The target is a Dabb family protein from Zooshikella, possibly a single domain of it. The binding site lies mostly on a helical stretch, with neighboring loops and some strand residues at its edges.

Target sequence: MVCHIVLLKCKSAITKQETLQLESALVSLEGKIPGLRQVIFNKNISPEGKQQGFTHGFYMMFENLAARDVYLTHPEHQQVKPFIRQVLADEPEAILVIDL

The starting design, a 93-residue minibinder: NFIEKYLEIKEELKKFVKENKELFEELKNIEDEEELVEKLEEIIESFDFKNLRKLFKKMTKSEYFKGYFSFETYAAYILRLVFEEDGNGKFFY

Every complex here is a computer model, and every outcome is a prediction drawn from such models.

At the start, the binder's first helix rests on target P34 and A66 through V70, while its fifth helix covers target T73. A binder loop carrying Y64 and F69 reaches the target's K32–P34 and P75 regions, and the binder's tail ends with Y93 against a largely hydrophobic patch. Swaps always refer to the binder.

The first variant, I3L, K66E and L81Q, ranks worse. With no reliable docking, only the old contacts offer clues: binder I3 touches target P34 and A67, and binder L81 covers target D69 and T73. Polar glutamine may be a poor substitute for that leucine.

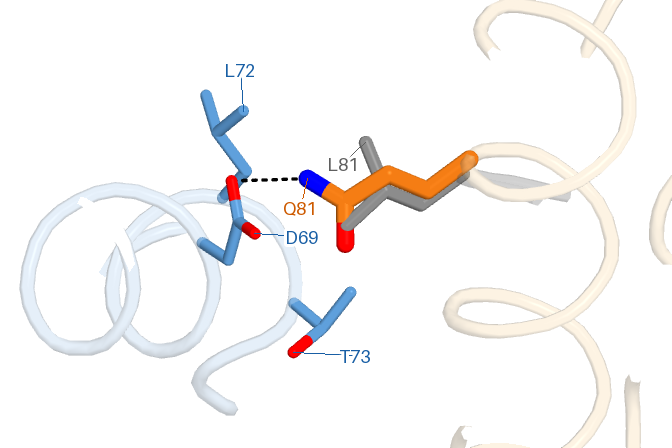
L81Q beside target D69, L72 and T73, with old side chains gray, new ones orange and target residues blue in the close-ups. In every panel, a dashed line is a polar contact in that particular model; only those that persist from model to model count as bonds in the text.

With Y64K, F69S and Y93V, predicted affinity is lower and the binder's placement is uncertain. Three aromatic rings go at once, including binder Y93, which lies against target V6, K81, I84 and I95. Valine is probably too short to fill that space.

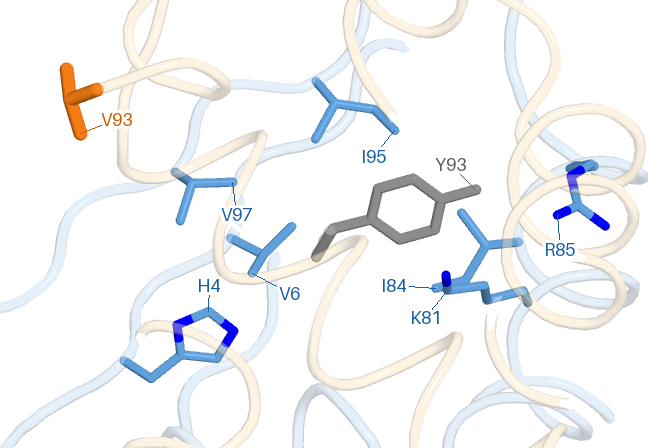
Y93V, laid onto the earlier design's pose, near target V6, K81, I84 and I95.

F2Y, F65E and F69K are together predicted to be deleterious, and no dependable complex emerges. The first swap just adds a hydroxyl near target P34 and V70. The others put charges where binder rings meet target P75, a nonpolar surface unlikely to welcome them.

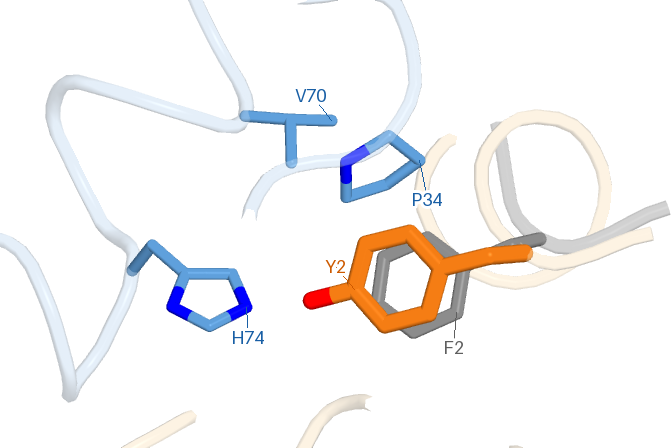
F2Y near target P34, V70 and H74.

Computed binding goes down with Y64N, L81V and F92E, again without a trustworthy pose. The original binder side chains cover target K32–P34, D69 and T73, and L72, respectively. Smaller or charged replacements could leave those surfaces poorly covered.

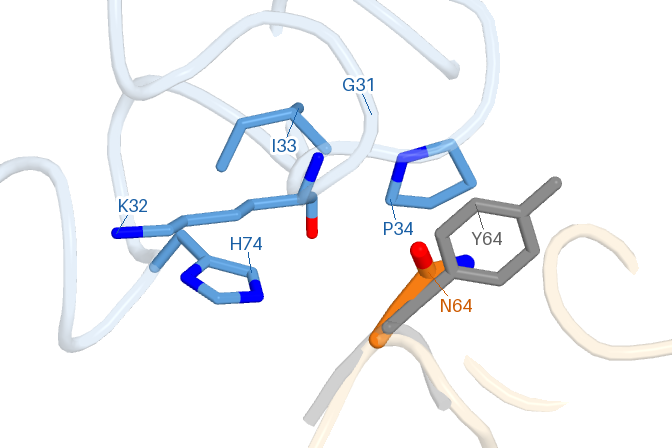
Y64N, laid onto the earlier design's pose, beside target K32, I33, P34 and H74.

The combination Y64E, Y74K and F92A is predicted to be neutral, so the starting design stays. Binder E64 only grazes target H74, and binder K74 leaves target T73, though binder A92 still meets target L72. New hydrogen bonds, from binder Y6 to target D69 and T73 and from binder R80 to target L72, may compensate. These three rings appear dispensable here.

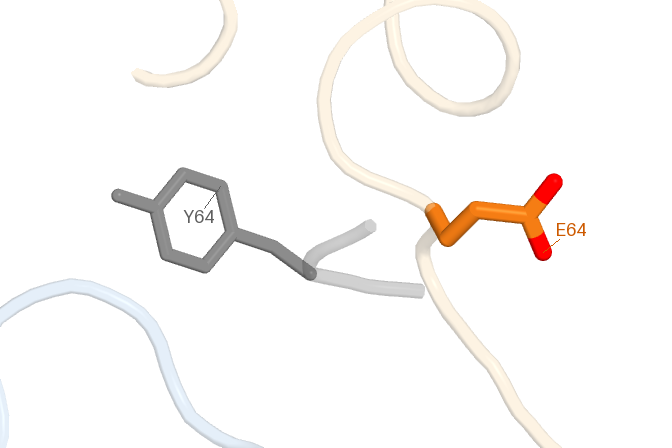
Y64E, with the old binder laid onto the new pose and no target residue close enough to draw.

A variant with Y6P, I78H and F91Y ranks worse and cannot be placed reliably. Proline removes the binder ring lying on target D69 and V70 and may distort the first helix. Histidine also makes the contact with target T73 more polar.

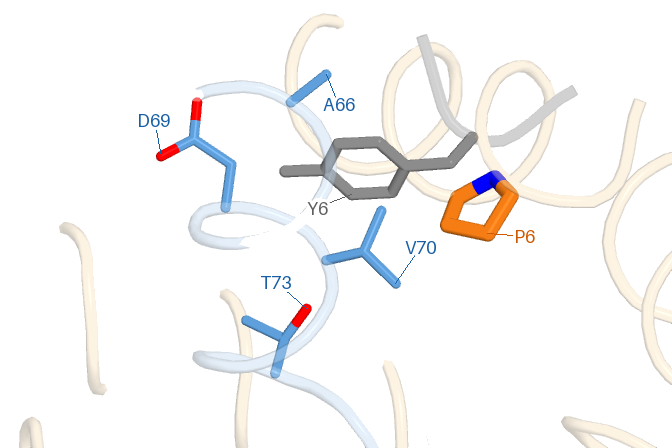
Y6P near target A66, D69, V70 and T73.

Y6I, I78Q and Y93L give a design predicted to bind more weakly, with an unresolved binding mode. Leucine keeps the binder's tail hydrophobic but lacks tyrosine's flat ring, so shape may matter there. The changes facing target V70 and T73 could equally be responsible.

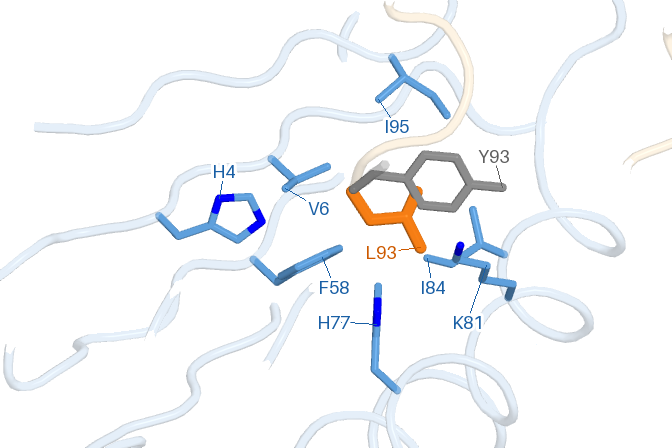
Y93L among target V6, F58, K81, I84 and I95.

Predicted affinity is lower for Y64D, F69E and L81Y, and the model settles on no convincing arrangement. Glutamate replaces the binder ring on target P75 and Q78, while tyrosine may be too bulky for leucine's place over target D69 and T73.

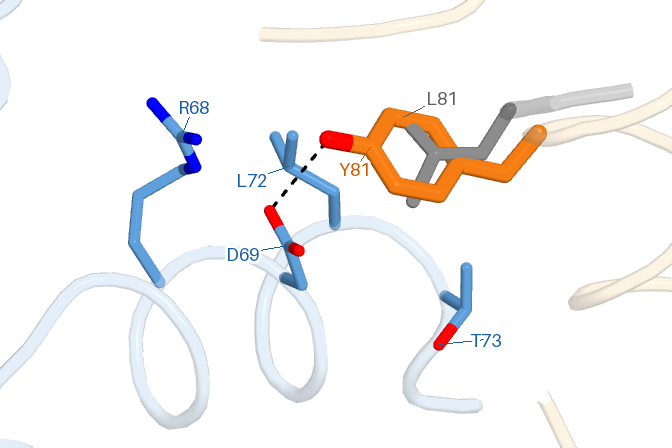
L81Y beside target R68, D69, L72 and T73.

F65R, G67S and F69L, all in one binder loop, rank worse and leave the docking in doubt. Both phenylalanines that touch target P75 are gone. Losing glycine could also restrict the loop, although that residue has no lasting target contact.

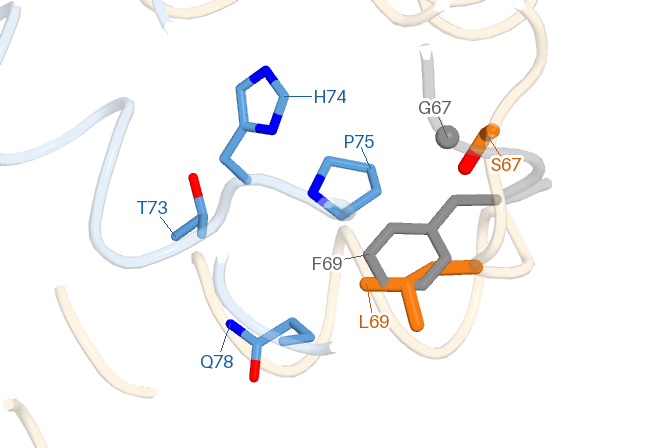
F69L and G67S near target T73, H74, P75 and Q78.

Computed binding goes down with F65E, I78A and F91I, which yield no credible pose. The first two swaps take nonpolar bulk away from target P75 and T73. Binder F91 makes a backbone hydrogen bond with target K81, so its side chain's role is less clear.

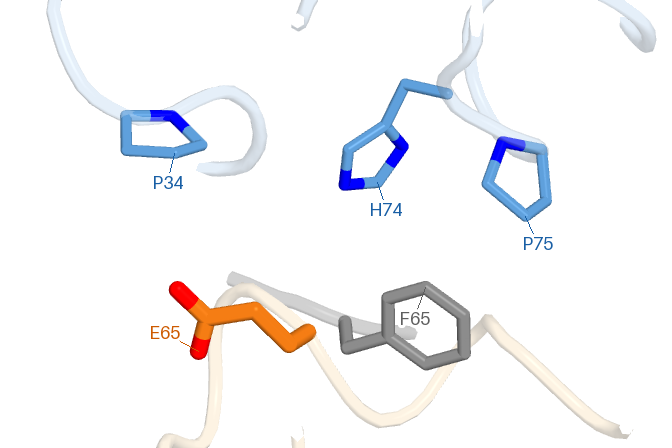
F65E near target P34, H74 and P75.

With F2Y, Y6Q and K66R, the binder is predicted to bind far more tightly, and this becomes the best design so far. Binder Y2 keeps the packing on target P34 and V70. Binder Q6 still touches target V70 and gains a hydrogen bond to T73, whose hydroxyl is a natural partner for an amide. Binder R66 lies along target K32, H74 and E76, where lysine had no stable contact. These new interactions plausibly explain the gain, though no swap is isolated.

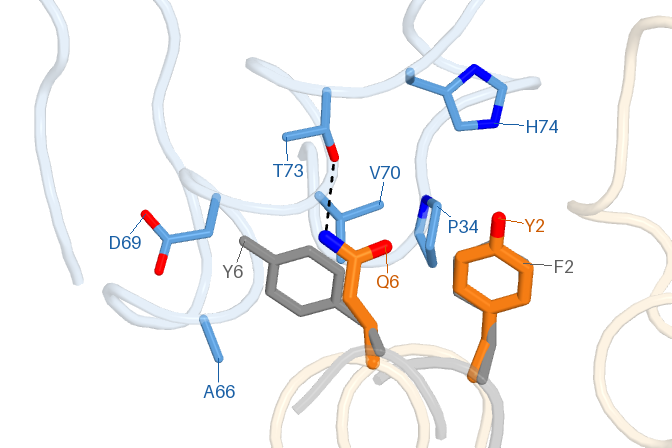
Y6Q and F2Y against target P34, D69, V70 and T73.

Adding Y2W, Y77E and L81N makes predicted affinity far lower, and the pose becomes unreliable. Binder Y77 and L81 both cover target T73, and smaller polar residues probably undo that packing. Tryptophan may also crowd target P34 and V70.

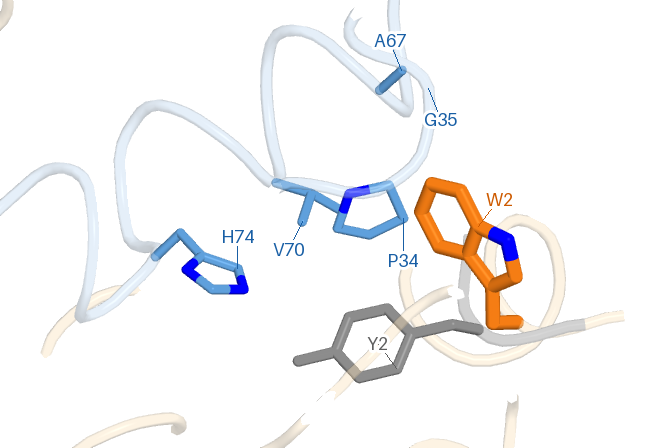
Y2W near target P34, A67, V70 and H74.

E45K, A75I and R80M rank better and are carried forward into the best design so far. None of the new side chains holds a steady target contact. Methionine does remove a positive binder charge near target K81, plausibly easing repulsion, but the other swaps may contribute indirectly. Binder F92 gains contact with target T73, while binder R66 loses target H74.

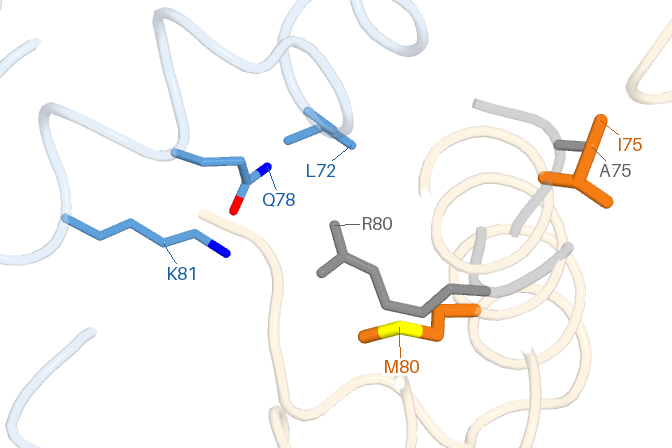
R80M and A75I, with target L72, Q78 and K81.

Y2F, Q6N and G67K are predicted to be deleterious. Binder Q6 by now hydrogen-bonds to both target T73 and the backbone of target D69. Asparagine, one carbon shorter, keeps the V70 contact but makes neither bond, suggesting that reach matters. The other swapped positions keep their contacts, though binder R66 stops packing against target E76.

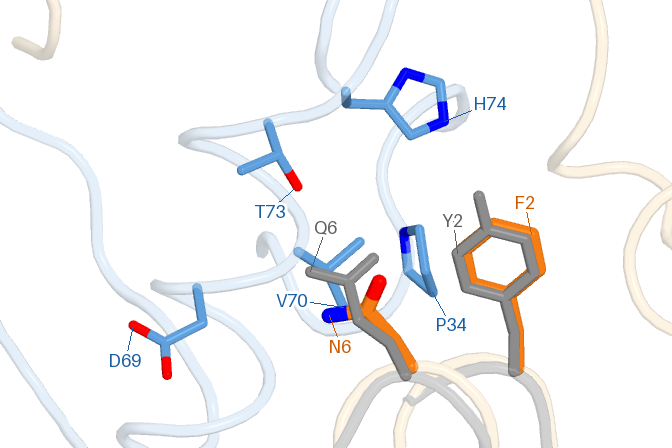
Q6N and Y2F beside target P34, D69, V70 and T73.

The variant carrying Q6K, Y68H and F91D ranks far worse, with no well-defined complex. Lysine is long enough but cannot both donate and accept hydrogen bonds as glutamine does with target D69 and T73 nearby. Losing binder F91's ring may add to the cost.

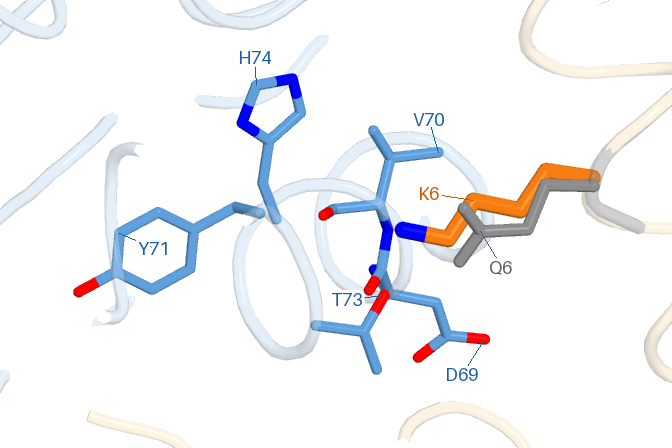
Q6K, laid onto the earlier design's pose, near target D69, V70 and T73.

Computed binding goes down with Q6F, K10R and Y64W. Binder R10 preserves the salt bridge to target D69, and binder W64 preserves tyrosine's contacts. Binder F6 rests on target D69 and V70 without glutamine's hydrogen bonds, making it the likeliest cause. Binder I3 and F92 also lose some packing.

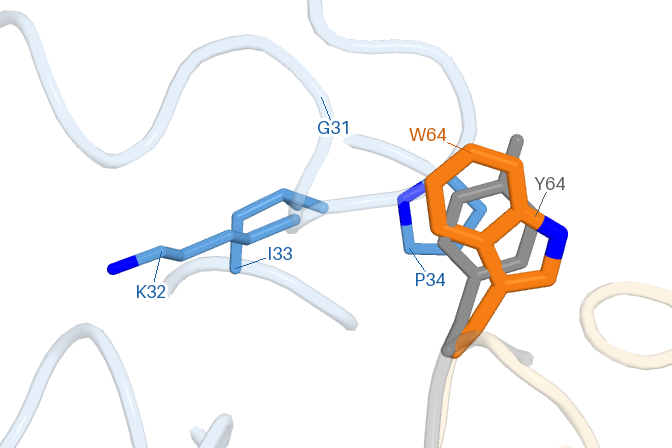
Y64W against target G31, K32, I33 and P34.

Q6P, F69E and F92Y produce a binder predicted to bind far more weakly, in no clear orientation. Proline removes the amide that bonds to target D69 and T73 and may bend the helix, while glutamate again replaces the ring on target P75.

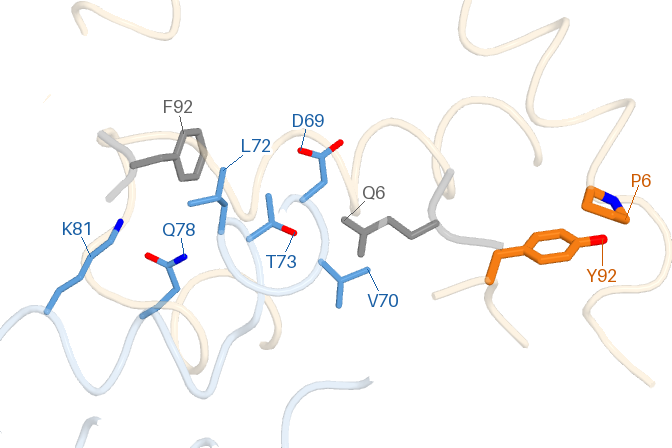
F92Y and Q6P, laid onto the earlier design's pose, near target D69, V70, L72 and T73.

Predicted affinity is lower with L7Q, G67S and Y68K. Binder Q7 only brushes target A66, where leucine packed. The binder loop seems to rearrange: its K68 and F65 settle on target P75, but its Y64 lets go of target K32–P34, apparently a poor trade.

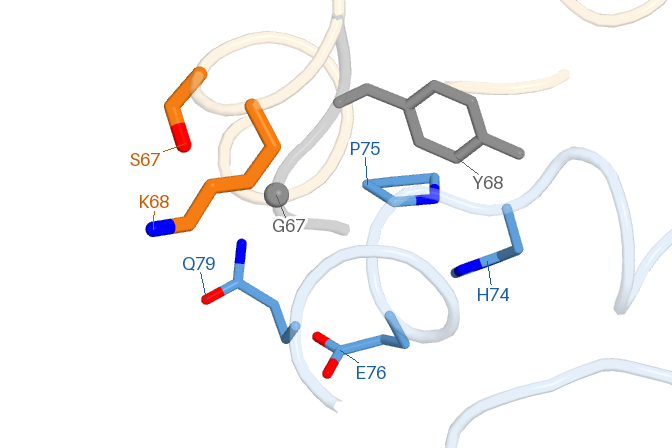
Y68K and G67S near target H74, P75, E76 and Q79.

Y2L, E85K and Y93V rank far worse, and the docking is too uncertain to interpret. Lysine should relieve the repulsion between binder E85 and target D69. Any such benefit is presumably outweighed by losing the rings on target P34 and V70 and on target I84 and I95.

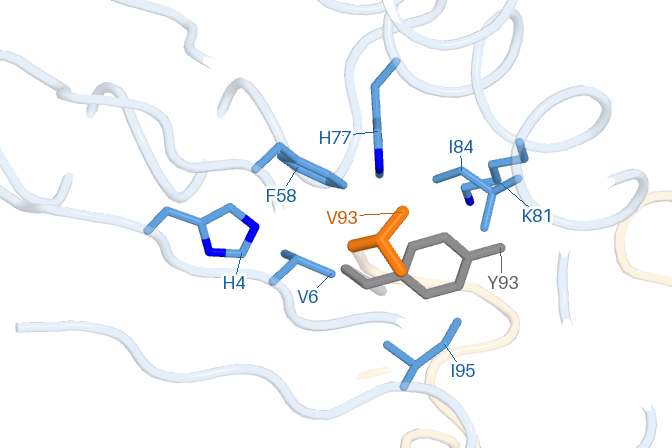
Y93V among target H4, V6, K81, I84 and I95.

The best design overall carries F2Y, Y6Q, E45K, K66R, A75I and R80M. It ranks far better than the start, and its interface is modeled with confidence.

Final sequence: NYIEKQLEIKEELKKFVKENKELFEELKNIEDEEELVEKLEEIIKSFDFKNLRKLFKKMTKSEYFRGYFSFETYIAYILMLVFEEDGNGKFFY

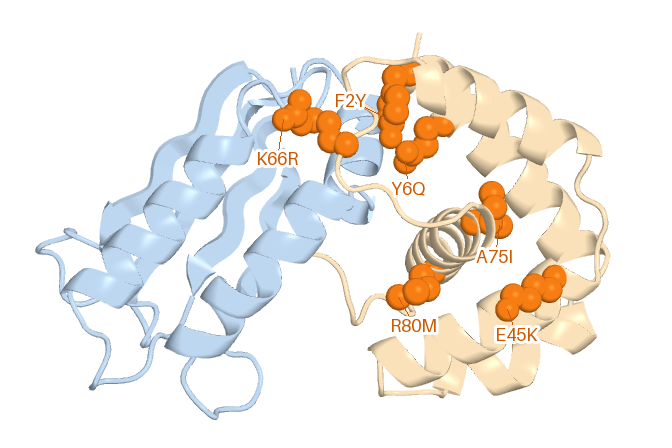
The final complex, with the target pale blue, the binder pale orange and side chains that differ from the start as orange spheres.

The predictions favor a binder that surrounds target T73 with nonpolar packing and a well-placed amide. That means binder Y77, I78 and L81 over the threonine, and glutamine at binder position 6 reaching it and the backbone of target D69. Alongside, they favor an aromatic ring at binder position 2 and aliphatic residues at 3 and 7, facing target P34, A66, A67 and V70. Binder F69 on target P75 and Q78, and binder Y93 on target K81, I84 and I95, look worth keeping, since every variant replacing either ranks worse. Binder Y64 and F92 seem more negotiable.

Around the rim, the favored design pairs binder K10 with target D69, binder E33 with target K81 and binder R66 with target E76, and leaves binder position 80 uncharged. The models argue against proline in the first helix, a shorter amide at position 6, and polar or undersized residues at the packing positions over target T73, P75 and I95. Because the swaps all come in groups, each of these preferences remains an inference.